# Mutating a minibinder against the sulfurtransferase GlpE

The target is thiosulfate sulfurtransferase GlpE from Azonexaceae.

Target sequence: MRQEIALRQAVQAPARLCPGWRRSCLIQALQLPVERMLPRESLSYQCISPASAAAMIRSDAAATVFDVRDLASYRQGHLDGAVHLQMERVAAWLGRLSRETPLIIYCYHGNASQVYAQMFCDFRFSRVYSVDGGYERLAAALAG

Starting binder sequence: MSEEERDEREMSRLLRMLAREYRDSPSLAELAEEAAEIEDPESLVAWARFIIHMARLYARGEL

Structure prediction before any mutation:
Amino acid sequence: MRQEIALRQAVQAPARLCPGWRRSCLIQALQLPVERMLPRESLSYQCISPASAAAMIRSDAAATVFDVRDLASYRQGHLDGAVHLQMERVAAWLGRLSRETPLIIYCYHGNASQVYAQMFCDFRFSRVYSVDGGYERLAAALAG
Amino acid sequence: MSEEERDEREMSRLLRMLAREYRDSPSLAELAEEAAEIEDPESLVAWARFIIHMARLYARGEL
Repeated sequence: MRQEIALRQAVQAPARLCPGWRRSCLIQALQLPVERMLPRESLSYQCISPASAAAMIRSDAAATVFDVRDLASYRQGHLDGAVHLQMERVAAWLGRLSRETPLIIYCYHGNASQVYAQMFCDFRFSRVYSVDGGYERLAAALAG
Repeated sequence: MSEEERDEREMSRLLRMLAREYRDSPSLAELAEEAAEIEDPESLVAWARFIIHMARLYARGEL
């Protein structure tokens, strides 16, 4: 079966309250020793300030900037040149980008961006950054 | 069977359970189902970690 995740960008509107997560399944998932099972050569991402991220964006044309907020927020306003990224597209980007590409990842507040950042690091990306404070703080830093 | 092999099988089993629990969320369910079939251990663990934490964020309304 071929994975066509890259072709799906949006969650369907009728399913806004759909995840029937049982608390026990989530608890079991969180109990697995995934950290003990990490790849031997796994790299770490860096959490950076909005000012540092802004400086990198201005100075490094090779950087890829990912906005991992929902699509509606991205469409209402996003950093110039930022690429919308959601979980369905991660596999496509992992296969597409060179491992040396600087990745700057932002979300609303700096939480979800860390989950995406770790995923890229687990696949051996060496220059991965999560922006503390999210979109609003980063947009303000770029405007100043 | 090594401890690592046991953990890998348990990870695949858990991913299949998560896919069933999230079948009304096609994106997450598809990722979990595909990841459960991964044979490379490092890839399996990386995808499992990602999916588990994405599921936690989704359950908390933080996506």

All structures and binding effects here are computed rather than measured, and only experiments could confirm them.

## S43G and Y58F

Binder S43 grazes target F123, while binder Y58 has no consistent partner. What happens when S43G and Y58F each remove a hydroxyl?

Predicted affinity falls sharply, and the mutant has no reliable docked position. Glycine may loosen the binder's third helix, but the two mutations cannot be judged separately. The starting design remains the template, the best design so far.

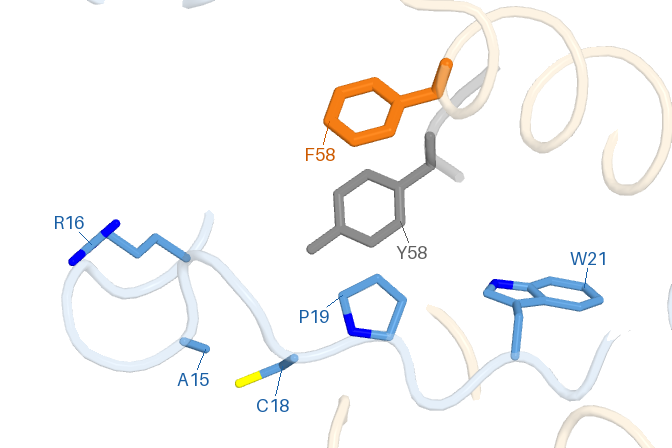
Y58F near target R16, P19 and W21, with the old side chain gray, the new one orange and target residues blue. Only one of the repeated predictions is pictured each time, with dashes for its possible hydrogen bonds; the text counts only contacts that most of the models share.

## S27E

In the second helix, binder S27 rests against target M87 and E88 and hydrogen-bonds to the latter. What does the longer, charged side chain of S27E do here?

It is expected to reduce affinity greatly. No convincing complex emerges, plausibly because a hydrogen-bond donor gives way to a negative charge that repels target E88. The template keeps its serine.

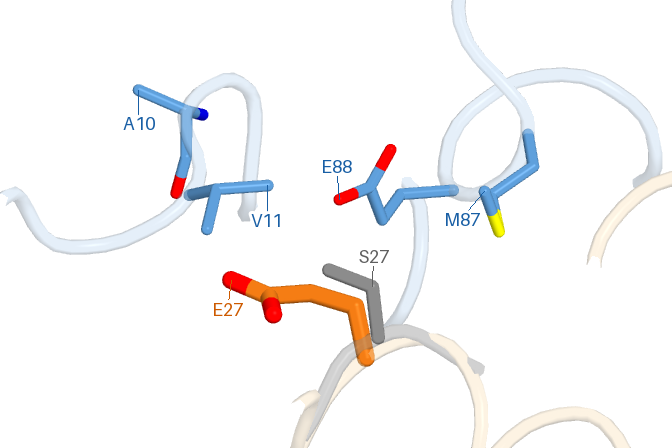
S27E with target M87 and E88.

## D7S

Binder D7, in the first helix, forms a salt bridge with target R36 and touches M37. How does D7S, which is smaller and neutral, compare?

This mutant outperforms the template in silico and replaces it. The serine only brushes target P33 and M37, and the binder shifts, losing the contacts of its M11 with target M37 and its L14 with target L32. These losses do not explain the gain, though the new placement may suit the binder better overall.

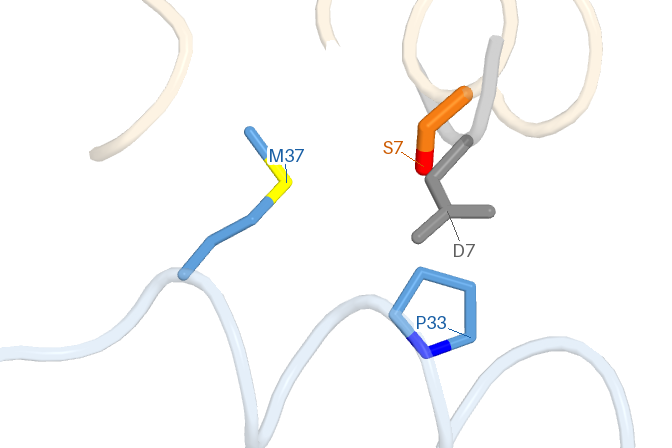
D7S with target P33 and M37.

## A46K

Binder A46, in the third helix, sits against target D122 and F123. How does A46K fare, bringing a long, positive side chain next to that acid?

The modelled interface deteriorates severely, and the template stands. The mutant cannot be placed with confidence, so there are no new contacts to account for the result. A nearby opposite charge is evidently not enough in this setting.

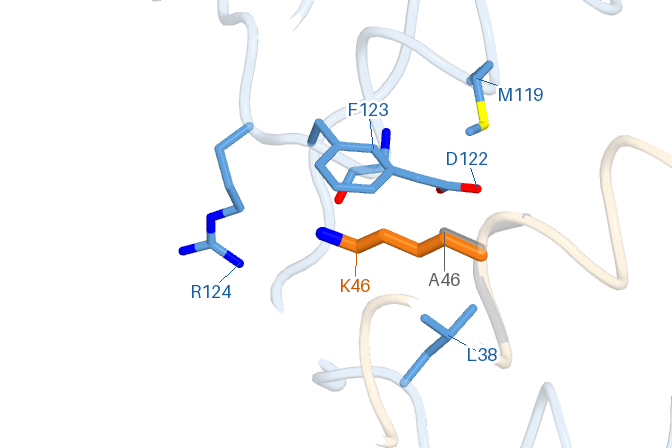
A46K with target L38, M119, D122 and F123.

## R49Y

Binder R49 makes a salt bridge with target D122. What follows when R49Y exchanges its charge for an aromatic ring?

The mutant is expected to be a much weaker binder and is set aside. It finds no dependable binding position. Tyrosine cannot form the salt bridge, and its rigid ring may also fit poorly where a flexible arginine lay.

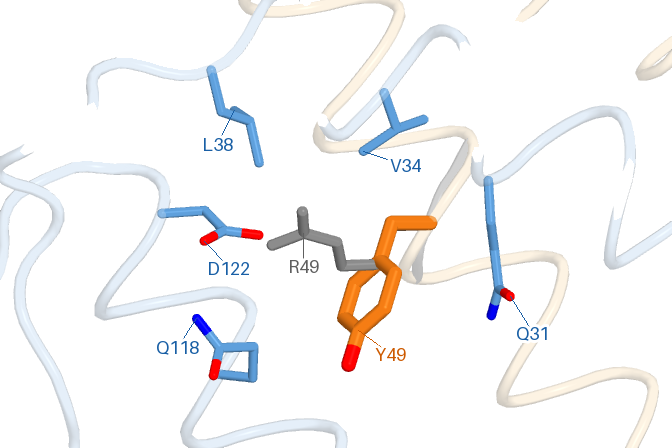
R49Y with target L38, Q118 and D122.

## A46K and H53G

Binder A46 still lies against target D122 and F123, and two turns along the helix, binder H53 contacts target V115. What if A46K comes together with H53G?

Predicted affinity rises markedly, and both mutations enter the template. Binder K46 keeps the alanine's partners and adds a hydrogen bond to the backbone of target D122, while G53 hardly reaches V115. The binder settles differently, its R49 gaining contact with target Q118, its F50 with V90 and its L57 with N111.

Removing the histidine may let the helix sit in a way that accommodates the lysine. Since A46K alone fares badly, H53G clearly matters, but whether it would help without the lysine is untested.

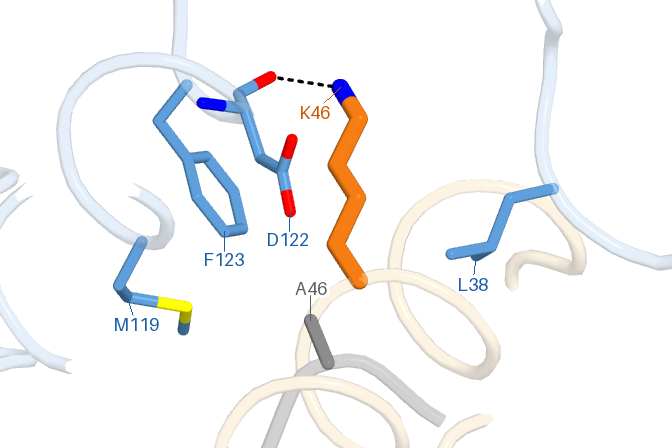
A46K with target L38, M119, D122 and F123.

## Y58L

In the new template, binder Y58 leans on target Q12. What is the effect of Y58L, a smaller side chain with no ring?

The mutant underperforms in silico, so tyrosine stays. The leucine touches target A10 instead, and the binder moves. Its R56 gains a hydrogen bond to the backbone of target L30, but its E21 stops packing against target R22 and its L63 leaves M87. The cost may lie in this wider rearrangement.

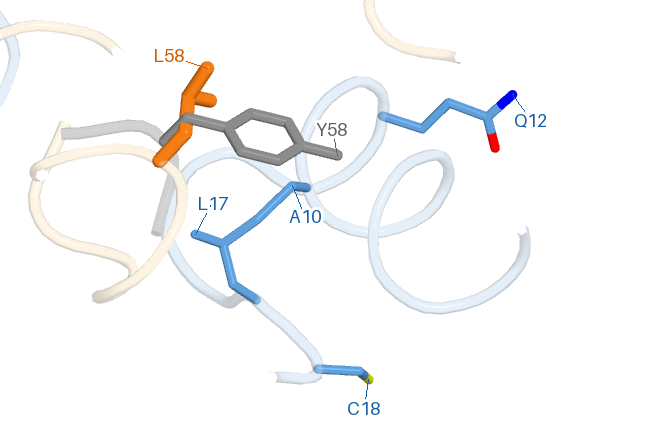
Y58L with target A10, Q12, L17 and C18.

## A59D

Binder A59, late in the third helix, has no steady contact with the target. What does a negative charge do there, in A59D?

It is expected to enhance affinity, and the mutant becomes the template. The aspartate forms a salt bridge with target R23, a likely contributor to the gain. The first helix also engages more fully: binder S7 hydrogen-bonds to target R36, binder E8 meets target M37, and binder M11 meets target L30.

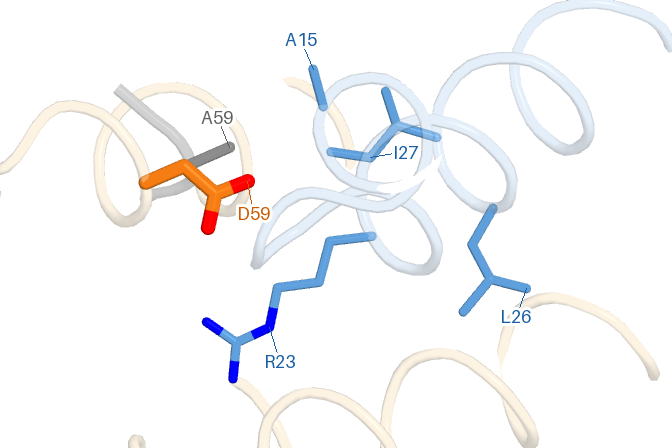
A59D with target R23, L26 and I27.

## S7D and K46P

Binder S7 now contacts target R36 and M37, and binder K46 hydrogen-bonds to the backbone of D122. What comes of restoring aspartate with S7D while introducing proline with K46P?

Predicted affinity barely moves, and the template is retained. Binder D7 regains its salt bridge with target R36. The proline lies against target D122 and F123 without the hydrogen bond, while binder V45 and I52 lose touch with target V34. The lysine's bond thus seems dispensable, although gains and losses may be cancelling.

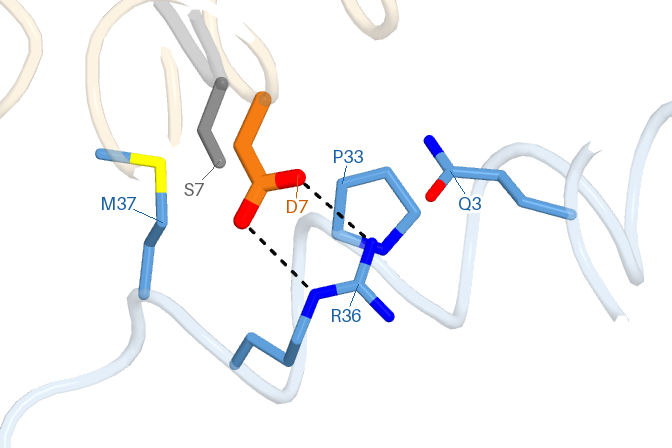
S7D with target P33, R36 and M37.

## E3K and S27V

Binder E3 only skims target R36, while binder S27 touches M87 and hydrogen-bonds to E88. How do a charge reversal, E3K, and a small hydrophobic substitution, S27V, combine?

The modelled interface is about as good as before, so neither is adopted. Binder K3 has no regular partner, and the valine nestles against target M87 and E88. Its packing may make up for the missing hydrogen bond.

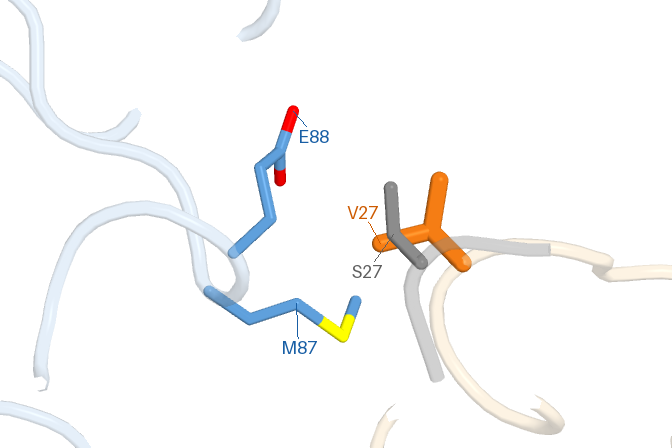
S27V with target M87 and E88.

## S7V and S27F

Both binder serines donate or accept hydrogen bonds, S7 with target R36 and S27 with target E88. What happens when S7V and S27F make both positions hydrophobic?

Predicted affinity falls steeply, leaving the template in place. The valine makes no lasting contact, and the phenylalanine touches only target M87. As the binder shifts, its M11 leaves target V34 and its E21 loses a salt bridge with R23. The bulky ring, the loss of both hydrogen bonds, or some combination could be responsible.

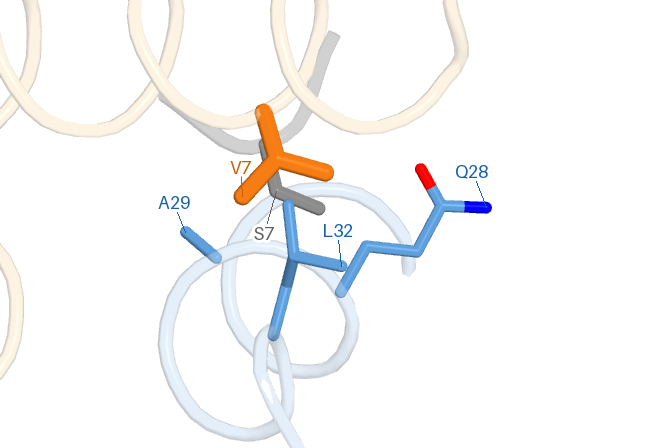
S7V with target Q28, A29 and L32.

## D59T

Binder D59 pairs with the positive charge of target R23. How does the neutral, polar threonine of D59T compare?

The two perform about equally in silico, and aspartate is kept. Threonine scarcely touches target R23, so the salt bridge appears not to be essential. The earlier gain over alanine may owe something to a small polar residue here, or to the contacts that formed elsewhere.

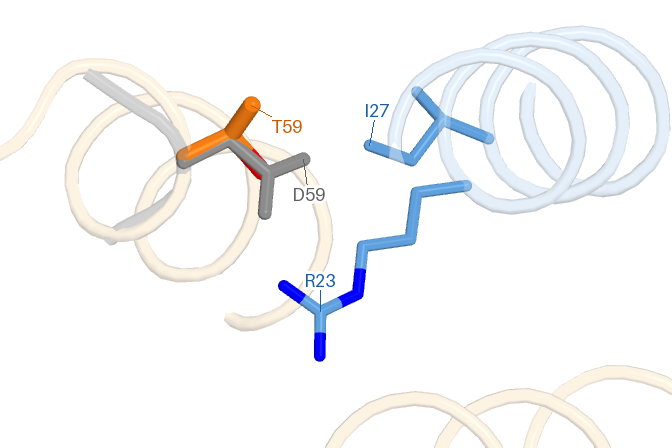
D59T with target R23 and I27.

## E3Q and D59H

Binder E3 is at the fringe of target R36, and binder D59 is bridged to target R23. What results when E3Q and D59H remove both negative charges?

This mutant is expected to be a weaker binder and is not carried forward. The glutamine has no stable contact, and the histidine just grazes target L30. The binder repositions, gaining some contacts but losing those of its S7 and E8 with the target's R36 and M37 patch. Since threonine is tolerated at 59, histidine's bulk is a likelier cause than the lost charge, though E3Q may contribute.

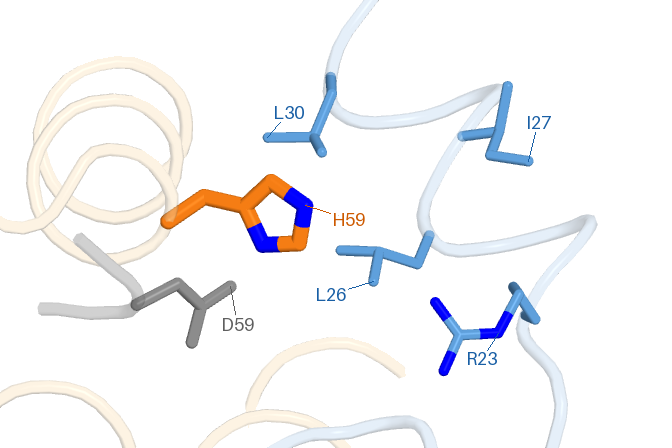
D59H with target R23, L26, I27 and L30.

## S43T

Binder S43 makes only glancing contact with target F123. What does the extra methyl group of S43T change?

Predicted affinity holds steady, and so does the template. Threonine touches target F123 just as lightly, suggesting that this position is too peripheral for one methyl to matter.

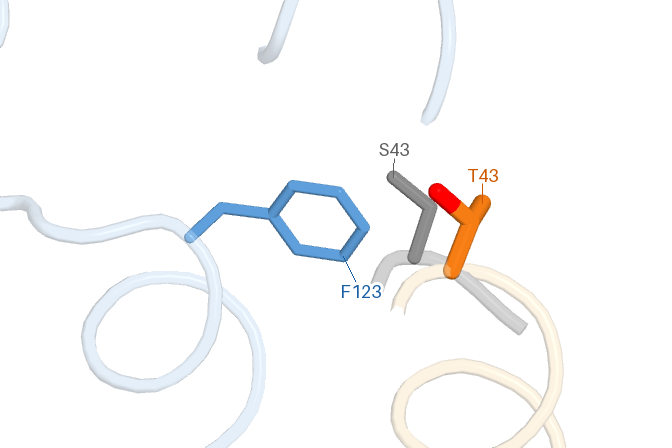
S43T with target F123.

## S27R and P41G

Binder S27 contacts target M87 and E88, and binder P41, early in the third helix, brushes target M37. How does S27R fare alongside P41G?

The modelled interface neither improves nor deteriorates appreciably, and the template is unchanged. The arginine forms a salt bridge with target E88 and a hydrogen bond with Q86, but no longer rests on M87. The glycine has no steady contact. Lost packing or a more flexible backbone may offset the new polar bonds.

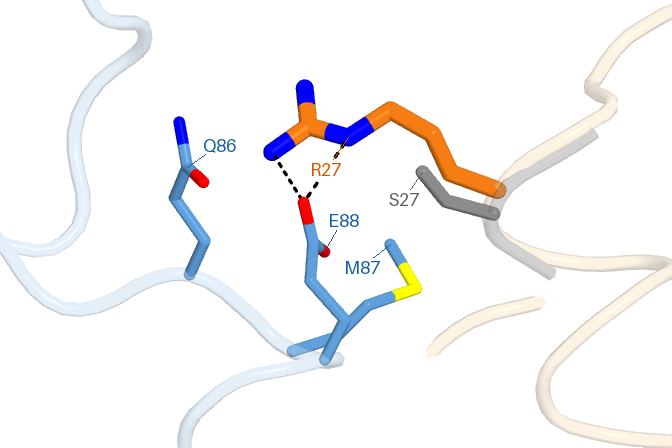
S27R with target Q86, M87 and E88.

## S7D and V45A

Binder S7 hydrogen-bonds to target R36, while binder V45 fits against target V34, M37 and L38. What happens when S7D is paired with the smaller side chain of V45A?

The mutant roughly matches the template in silico and does not replace it. Binder D7 again bridges to target R36, and the alanine keeps M37 and L38 but loses V34. Binder P41 and K46 pick up contacts with target M37 and L38, respectively, perhaps compensating for the smaller residue.

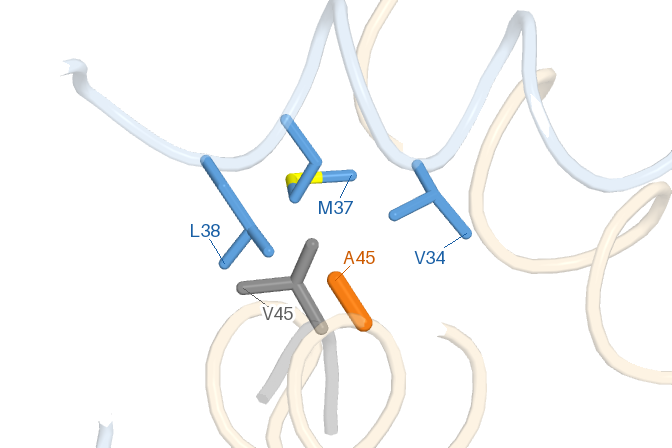
S7D's partner mutation V45A with target V34, M37 and L38.

## What the predictions favor against GlpE

The best design carries D7S, A46K, H53G and A59D. It has a confidently modelled interface and is expected to be a much stronger binder than the starting design.

Final binder sequence: MSEEERSEREMSRLLRMLAREYRDSPSLAELAEEAAEIEDPESLVKWARFIIGMARLYDRGEL

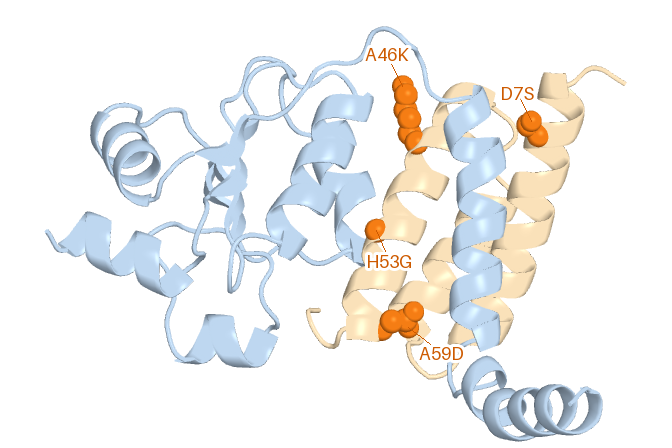
The whole final complex, with the target pale blue, the binder pale orange and side chains that differ from the start as orange spheres.

The predictions favor hydrophobic coverage of two target surfaces. Binder W47, F50, M54 and L57 cover the patch around target M87, V90, V115, Y116, M119 and F123. Binder M11, L14, V45 and I52 cover the stretch from target A29 to L38. Of these binder positions, only 45 is varied, and it tolerates alanine alongside S7D, so the others' importance is inferred from their contacts.

Around this core, the models favor arginine at binder position 49 facing target D122, and a small polar residue, aspartate or threonine, at 59 near target R23. Glycine at 53 is favored in combination with lysine at 46, where proline also appears tolerated. Serine at 7 helps early on, though aspartate looks comparable in later pairings. Position 27 accepts serine and, in paired mutants, valine or arginine.

The changes to avoid, by these predictions, are glutamate at 27 beside target E88, tyrosine at 49, leucine at 58, and lysine at 46 while H53 remains. The pairs S43G with Y58F, S7V with S27F, and E3Q with D59H are also disfavored, with no single mutation shown to be the cause.